# Tuning a minibinder against a Mycoplasmatota cupin

A phenylalanine sits on a loop of the target, a cupin from Mycoplasmatota, with one face of a binder helix resting against it. That helix belongs to a 71-residue minibinder, which we follow through a series of changes. All structures and outcomes here come from computational prediction, and none has been checked in the lab.

Target sequence: MINDIEIIKNLFLDQNEIKKLNSSYQGRELFEPIFNKNQQKIEVIHSFNAQTDWIINNTIEFVILLKGSGTLQNAQNNFYKINQGNLIKINPFTKHKVVQTSKYALWLAIHLGGDDVKS

Starting binder: SDLPDFRVLVFRDDEGIKYRAPVPLIADVSPTFRANFLRMYAIIERLRAEGRLFASEEDIEEVRRAYRRLQ

Backbone model:
């Protein structure tokens, strides 16, 4: 029973860390893997005035915007403004991209591939 | 921590679309994971046959090994 509960990390970066990363990742995203087992994946995403290519994933994805803001675009040119605290769901094989983010944005992404996940 | 049971590979097509594909490293995967991987595999192989896929031979072979593992 010892070590049954583990604090993995604090996801919030301080201002100095953000400034250092911004100098290296301006316009891009930094992906930080947390877990990828049992067809599940958890990753932290740090975005810096970011834009992405069009993306297609083969997993259902739940994304929480913990800090900042962003805008997603789907294949039908619908735009979705995402604000801090928003939880979004991206279904498998959904073509999308990040059109823009705030100067810094922090996302937590959870990919689910198992059959036991039901809406 | 435990070893991962899949690896995410990224493929691109001639239009710049990025396909993020969890590729199973084991055979015993859920029916949903299997179905989604097989659908992505079909897309990747079609793009390759049409000369529209940008990927290393190593990554293509890894996807094909995963396909064979699930058969």

The phenylalanine is target Phe93. Nearby, the binder's second strand pairs with the backbone of target Trp54 and Ile56, while its N-terminal loop and first strand lie against the target stretch from Asn36 to Lys41. Each variant is made from the running best, initially the starting binder, and compared with it.

## P31Y and F33I

Together, P31Y and F33I are predicted to be very damaging. At the start of the binder's first helix, Pro31 touches target Asp115, while Phe33 rests against target Gln39 and Gly113 and shares a backbone hydrogen bond with the glycine. The variant has no reliable bound pose, and neither change can be blamed individually.

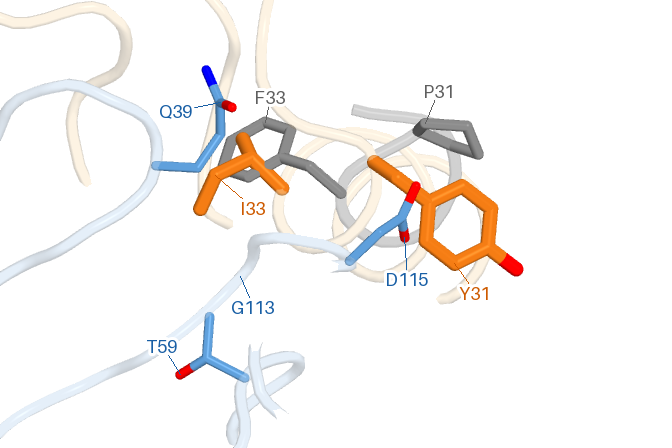
P31Y and F33I overlaid on the earlier pose, with old side chains gray, new ones orange, and target Gln39, Thr59, Gly113 and Asp115 blue. Each close-up shows one of several predicted models, with close polar atoms joined by dashes; some don't hold up in repeat predictions, and the text doesn't count them.

## G16F

With G16F, predicted binding is much weaker. Gly16, in the binder's second strand, only grazes target Asp53 and Trp54, and the variant cannot be placed confidently. Such slight contacts do not explain the loss, though the strand may need glycine's small size or backbone freedom.

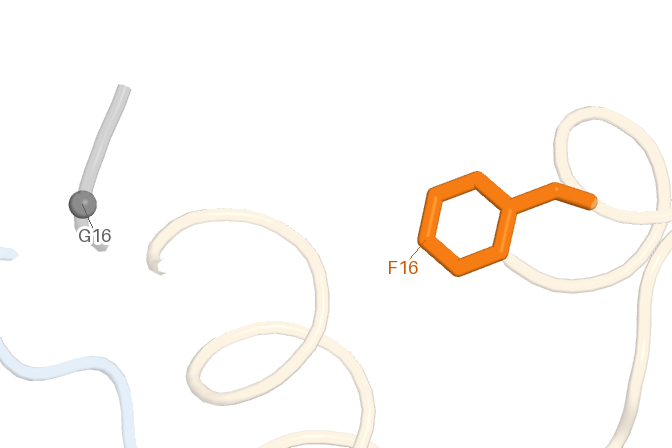
G16F overlaid on the earlier pose, with no target residue close enough to draw.

## D5Q

D5Q sharply decreases predicted affinity. From the N-terminal loop, binder Asp5 leans on target Lys37 and hydrogen-bonds to the backbone of Asn38 and Gln39, as well as the Gln39 side chain. The new pose is uncertain, but a short carboxylate plausibly fits this target loop better than a longer, neutral amide.

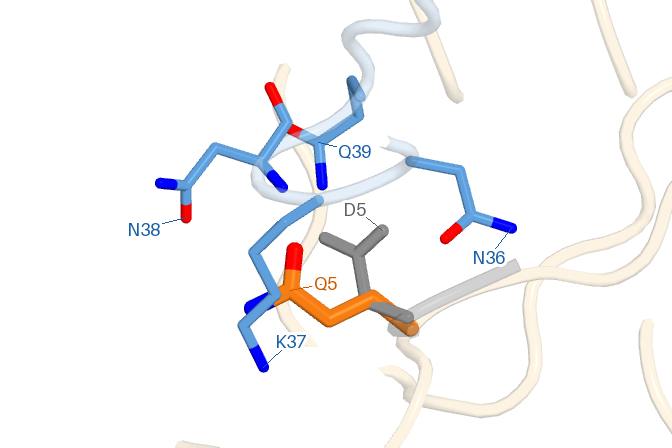
D5Q overlaid on the earlier pose beside target Asn36, Lys37, Asn38 and Gln39.

## V29T and P31H

Combining V29T with P31H makes predicted binding far weaker. Binder Val29, just before the first helix, originally touches target Gln39, and binder Pro31 meets target Asp115. No dependable pose emerges. Losing either valine's nonpolar surface or proline's rigidity could unsettle this junction.

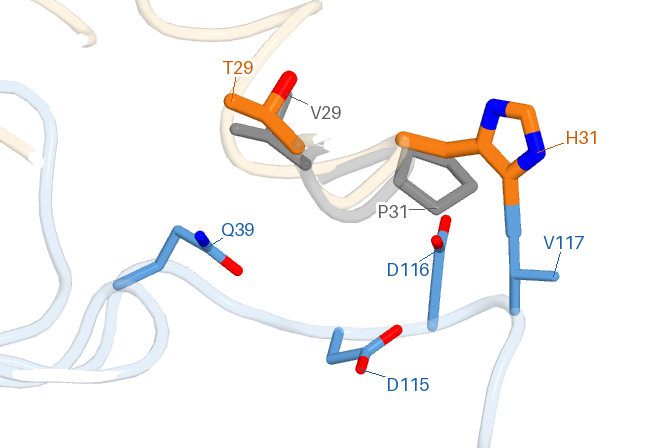
V29T and P31H with target Gln39, Asp115, Asp116 and Val117.

## K18Q and I43M

The pair K18Q and I43M is predicted to be highly damaging. Binder Lys18 pairs its backbone with target Trp54 and Ile56 and lies against Ile55, while Ile43 on the binder helix touches target Phe93. Without a trustworthy model of the new complex, the cause remains unresolved.

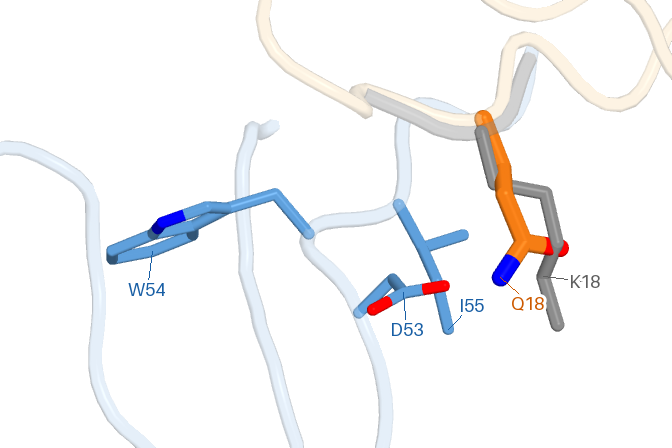
K18Q with target Asp53, Trp54 and Ile55.

## V29T

On its own, V29T decreases predicted affinity. Threonine resembles valine in shape but puts a hydroxyl in place of a methyl, which may suit the contact with target Gln39 less well, although the new geometry is uncertain. The loss is smaller than with P31H included, suggesting that the histidine adds harm of its own.

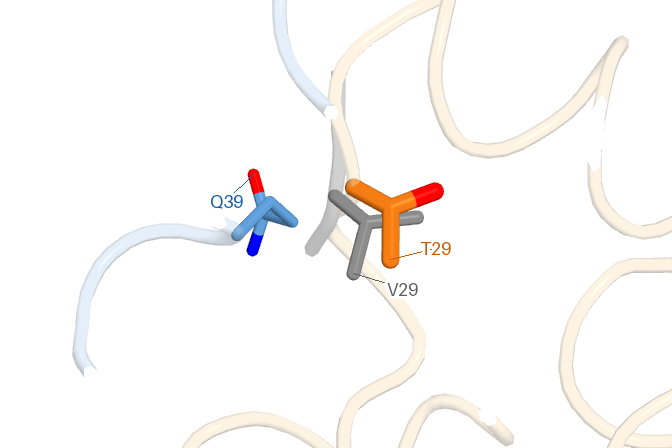
V29T beside target Gln39.

## V8T

V8T is predicted to be damaging. Val8, in the binder's first strand, lies against target Lys41, whose long hydrocarbon stem can accommodate a nonpolar neighbour. A hydroxyl may be a poorer partner, but there is no convincing pose to confirm this.

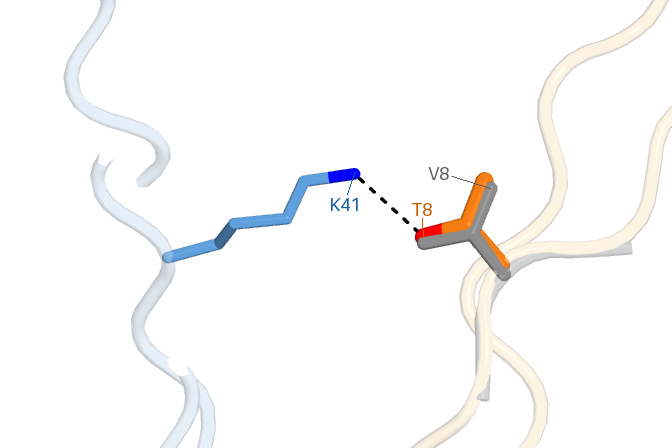
V8T beside target Lys41.

## K18L and F33T

With K18L and F33T, predicted binding is weaker. Binder Leu18 keeps the strand pairing and adds contact with target Asp53. Binder Thr33 hydrogen-bonds to target Gln39 and Gly113 but lacks the ring's packing. Elsewhere, binder Ser30 gains a bond to target Gln39, binder Asp5 loses one, and binder Pro31 leaves target Asp115. The new polar contacts may not repay the lost packing, though neither change is isolated.

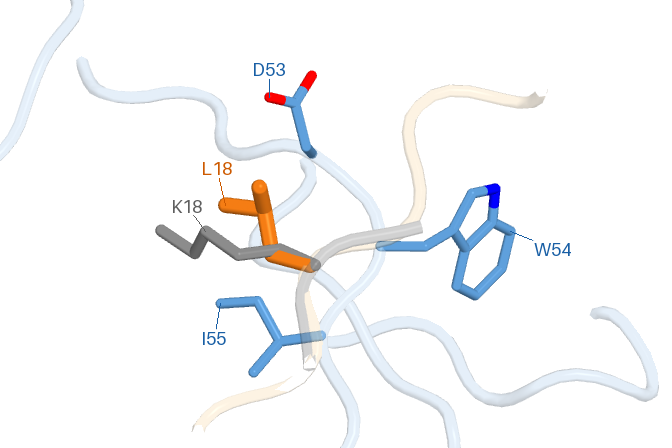
K18L with target Asp53, Trp54 and Ile55.

## S30A

S30A causes a large decrease in predicted affinity. Binder Ser30 hydrogen-bonds to the backbone of target Gly113, and alanine lacks the necessary hydroxyl. The variant finds no clear placement. A serine just ahead of a helix often caps it, so the binder's own structure may also suffer.

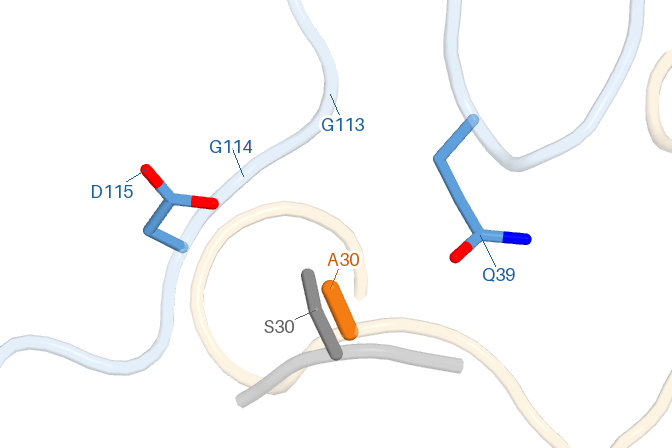
S30A with target Gln39, Gly113, Gly114 and Asp115.

## L3P and F33Q

Pairing L3P with F33Q is predicted to be damaging. Binder Leu3 has a backbone hydrogen bond to target Lys37, whereas Pro3 makes no lasting contact, and nearby binder Asp5 loses its bonds to the backbone of target Asn38 and Gln39. Binder Gln33 still touches target Gln39 and Gly113. The disturbed N-terminal loop is a plausible cause, but losing the ring could matter too.

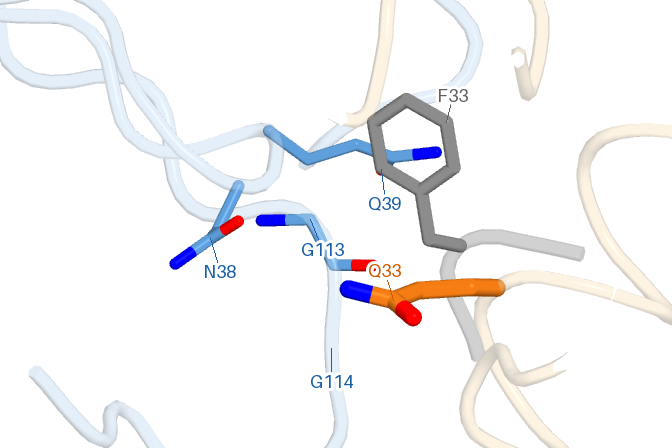
F33Q with target Asn38, Gln39, Gly113 and Gly114.

## T32K

After T32K, predicted binding is much weaker. Binder Thr32 nestles against target Gly113 and Asp115, bonding to the aspartate through both backbone and side chain. Lysine might seem a natural partner for an acid, yet no reliable pose results. Close fit probably matters more here than opposite charge.

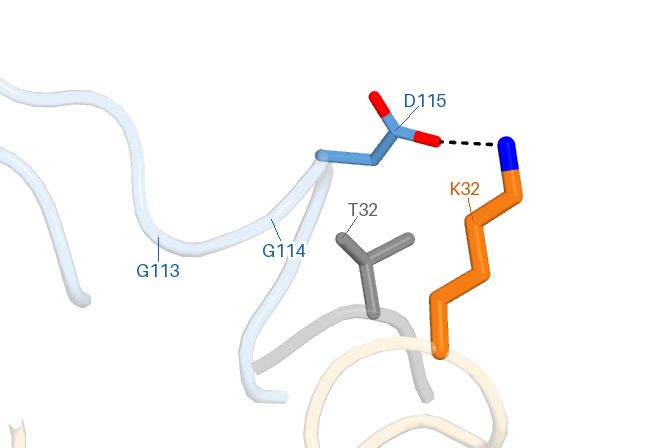
T32K with target Gly113, Gly114 and Asp115.

## K18Q and P22F

With K18Q and P22F, predicted binding is much stronger. Binder Gln18 preserves the strand pairing and adds contact with target Asp53. Further along the strand, where Pro22 simply touches target Asn58, Phe22 forms a backbone hydrogen bond to it and reaches target Lys41, Thr59 and His111.

Replacing proline frees a backbone NH, and the ring adds packing surface. Either could help offset the contacts lost by binder Leu3 and Asp5, though this variant alone cannot divide the credit between the changes. Both are carried into the new running best.

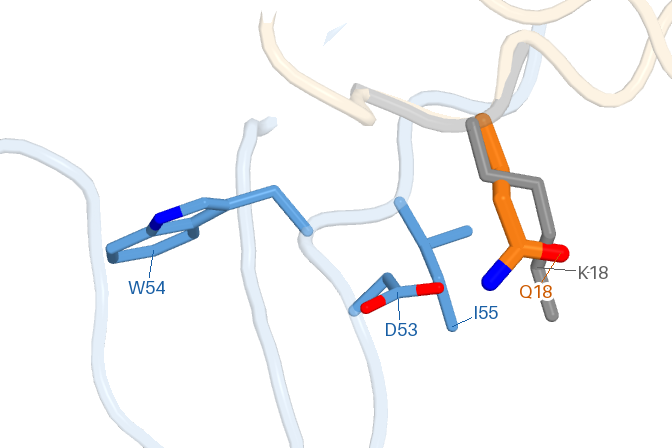
K18Q beside target Asp53, Trp54 and Ile55.

## F22S and I43E

F22S and I43E together are predicted to be tolerated, with little net effect. Binder Ser22 gives up the ring's packing but keeps the backbone bond to target Asn58, and binder Glu43 lets go of target Phe93. Binder Pro4 and Asp5 gain contacts with target Asn36 and Lys37, which may compensate. Neither original side chain appears indispensable, but the running best stays unchanged.

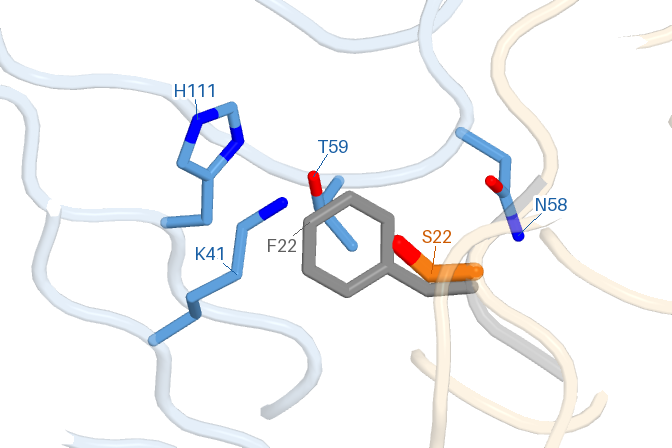
F22S with target Lys41, Asn58, Thr59 and His111.

## F22P

The reversal F22P greatly decreases predicted affinity. Binder Pro22 touches target Asn58 and Thr59 but loses the backbone bond and the reach to target Lys41 and His111. Since Gln18 remains, this points to position 22 as the source of the earlier gain. Phenylalanine and serine both have an NH that proline lacks, so the backbone bond is the likeliest explanation.

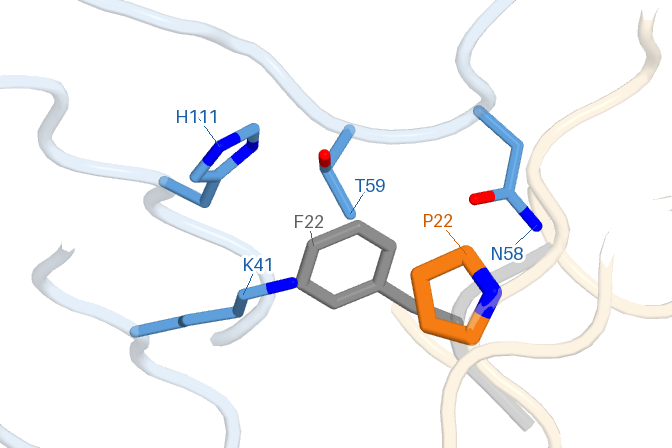
F22P with target Lys41, Asn58, Thr59 and His111.

## G16R and F33E

Introducing G16R with F33E is predicted to be severely damaging. One change puts a long side chain at a binder glycine that hardly meets the target, and the other puts a charge where Phe33 covers target Gln39 and Gly113. Either could be disruptive, and the modelled complex is too uncertain to say which.

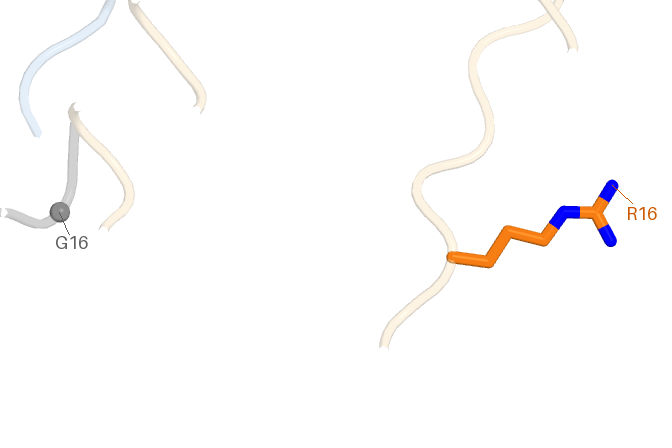
G16R overlaid on the earlier pose, with no target residue near enough to show.

## I17T

I17T is predicted to be advantageous and joins the running best. In the binder's second strand, Ile17 touches target Trp54, Ile56 and Lys95, whereas Thr17 keeps only Trp54 and Ile56. The contacts do not explain the gain. Threonine may preserve the branched shape that strands favor while exposing less nonpolar surface to water.

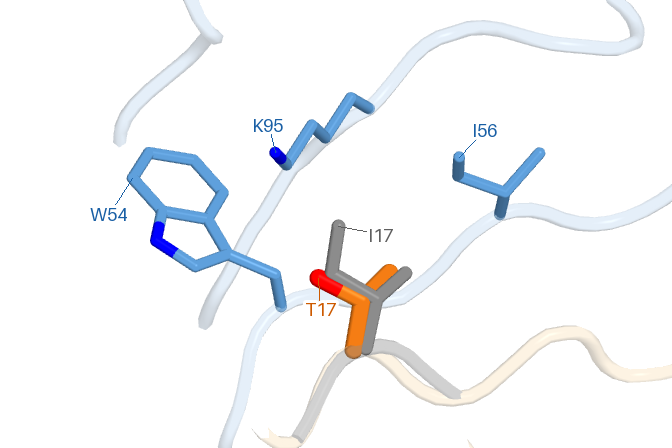
I17T with target Trp54, Ile56 and Lys95.

## A55G

A55G leaves predicted affinity about the same. This binder loop position makes no persistent target contact as either alanine or glycine. Binder Ser30 picks up packing against target Asp116 without evident benefit, and the change is not kept.

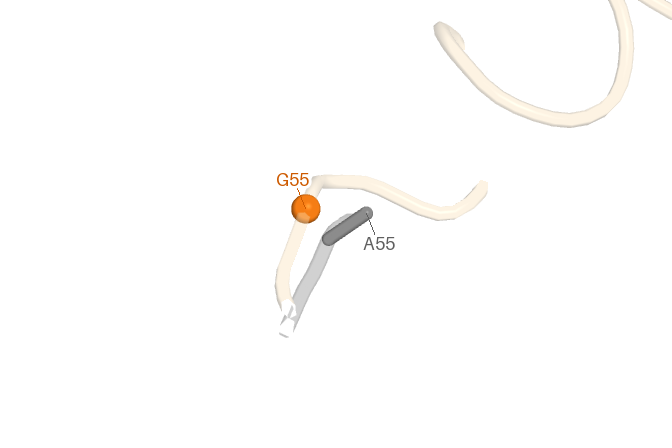
A55G, with no target residue close enough to draw.

## T32H and F33N

When T32H accompanies F33N, predicted affinity decreases. In the running best, binder Thr32 now touches target Gly114 and hydrogen-bonds to Asp116. His32 lies against target Gly114 and Asp115 without those bonds. Binder Asn33 keeps its position's contacts and adds a bond to target Gln39, while binder Met40 loses contact with target Ile56 and Asn57. The missing aspartate bonds are a reasonable suspect, though the changes are not separated.

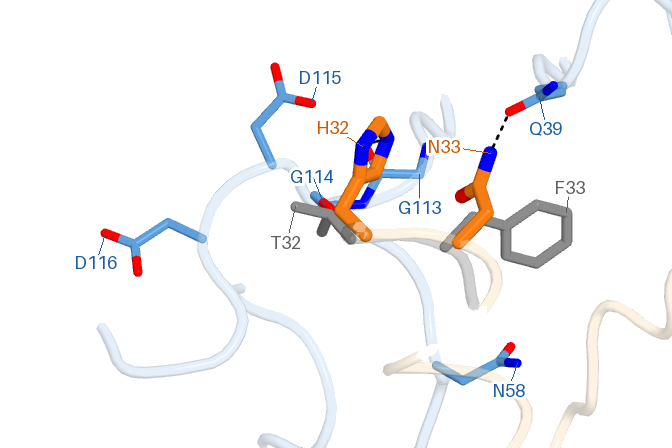
T32H and F33N with target Gln39, Asn58, Gly113, Gly114, Asp115 and Asp116.

## D28N and F54R

With D28N and F54R, predicted binding is essentially unchanged. Binder Asp28 has a backbone hydrogen bond to target Lys118, whereas Asn28 only brushes Lys118 and Ser119, suggesting that the bond contributes little. Binder loop position 54 has no stable target contact in either form. Neither change is carried forward.

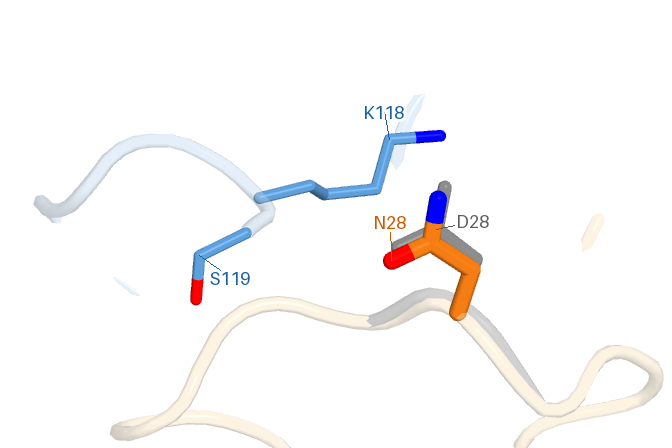
D28N with target Lys118 and Ser119.

## The final design

The best design overall carries I17T, K18Q and P22F, and its predicted binding is much stronger than the starting binder's, with a confidently modelled interface.

Final binder: SDLPDFRVLVFRDDEGTQYRAFVPLIADVSPTFRANFLRMYAIIERLRAEGRLFASEEDIEEVRRAYRRLQ

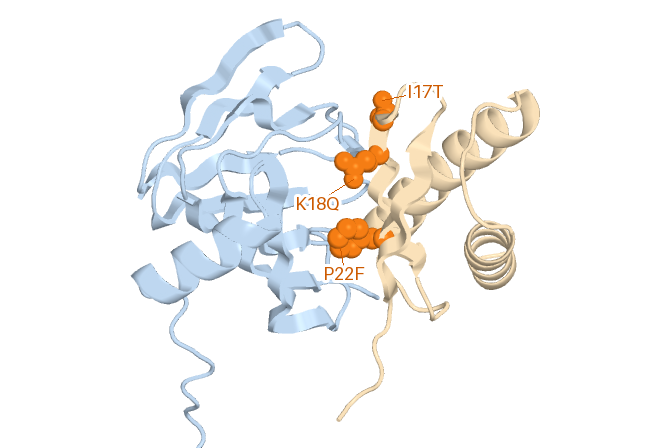
The final complex, with the target pale blue, the binder pale orange and the side chains changed by I17T, K18Q and P22F as orange spheres.

## What this target wants from a binder

The predictions favor a strand that pairs with target Trp54 and Ile56 and continues to a backbone hydrogen bond with Asn58. At binder position 22, phenylalanine supplies that bond, serine appears workable, and proline is best avoided. Threonine is preferred to isoleucine at 17, glutamine fits at 18, and glycine is the safest choice at 16.

Against the target's loops, the models favor short polar side chains on the binder: Asp5 for target Asn38 and Gln39, and Ser30 and Thr32 near the target stretch from Gly113 to Asp116. Longer replacements at 5 or 32, or removing the hydroxyl at 30, weaken predicted binding.

For packing, valine is favored over threonine at binder positions 8 and 29. Binder Pro31 and Phe33 are worth keeping, although every replacement comes with a second change. Target Phe93 is covered by binder Asn36, Arg39, Met40 and Ile43, of which only Ile43 is varied, and its contact appears dispensable in one paired variant.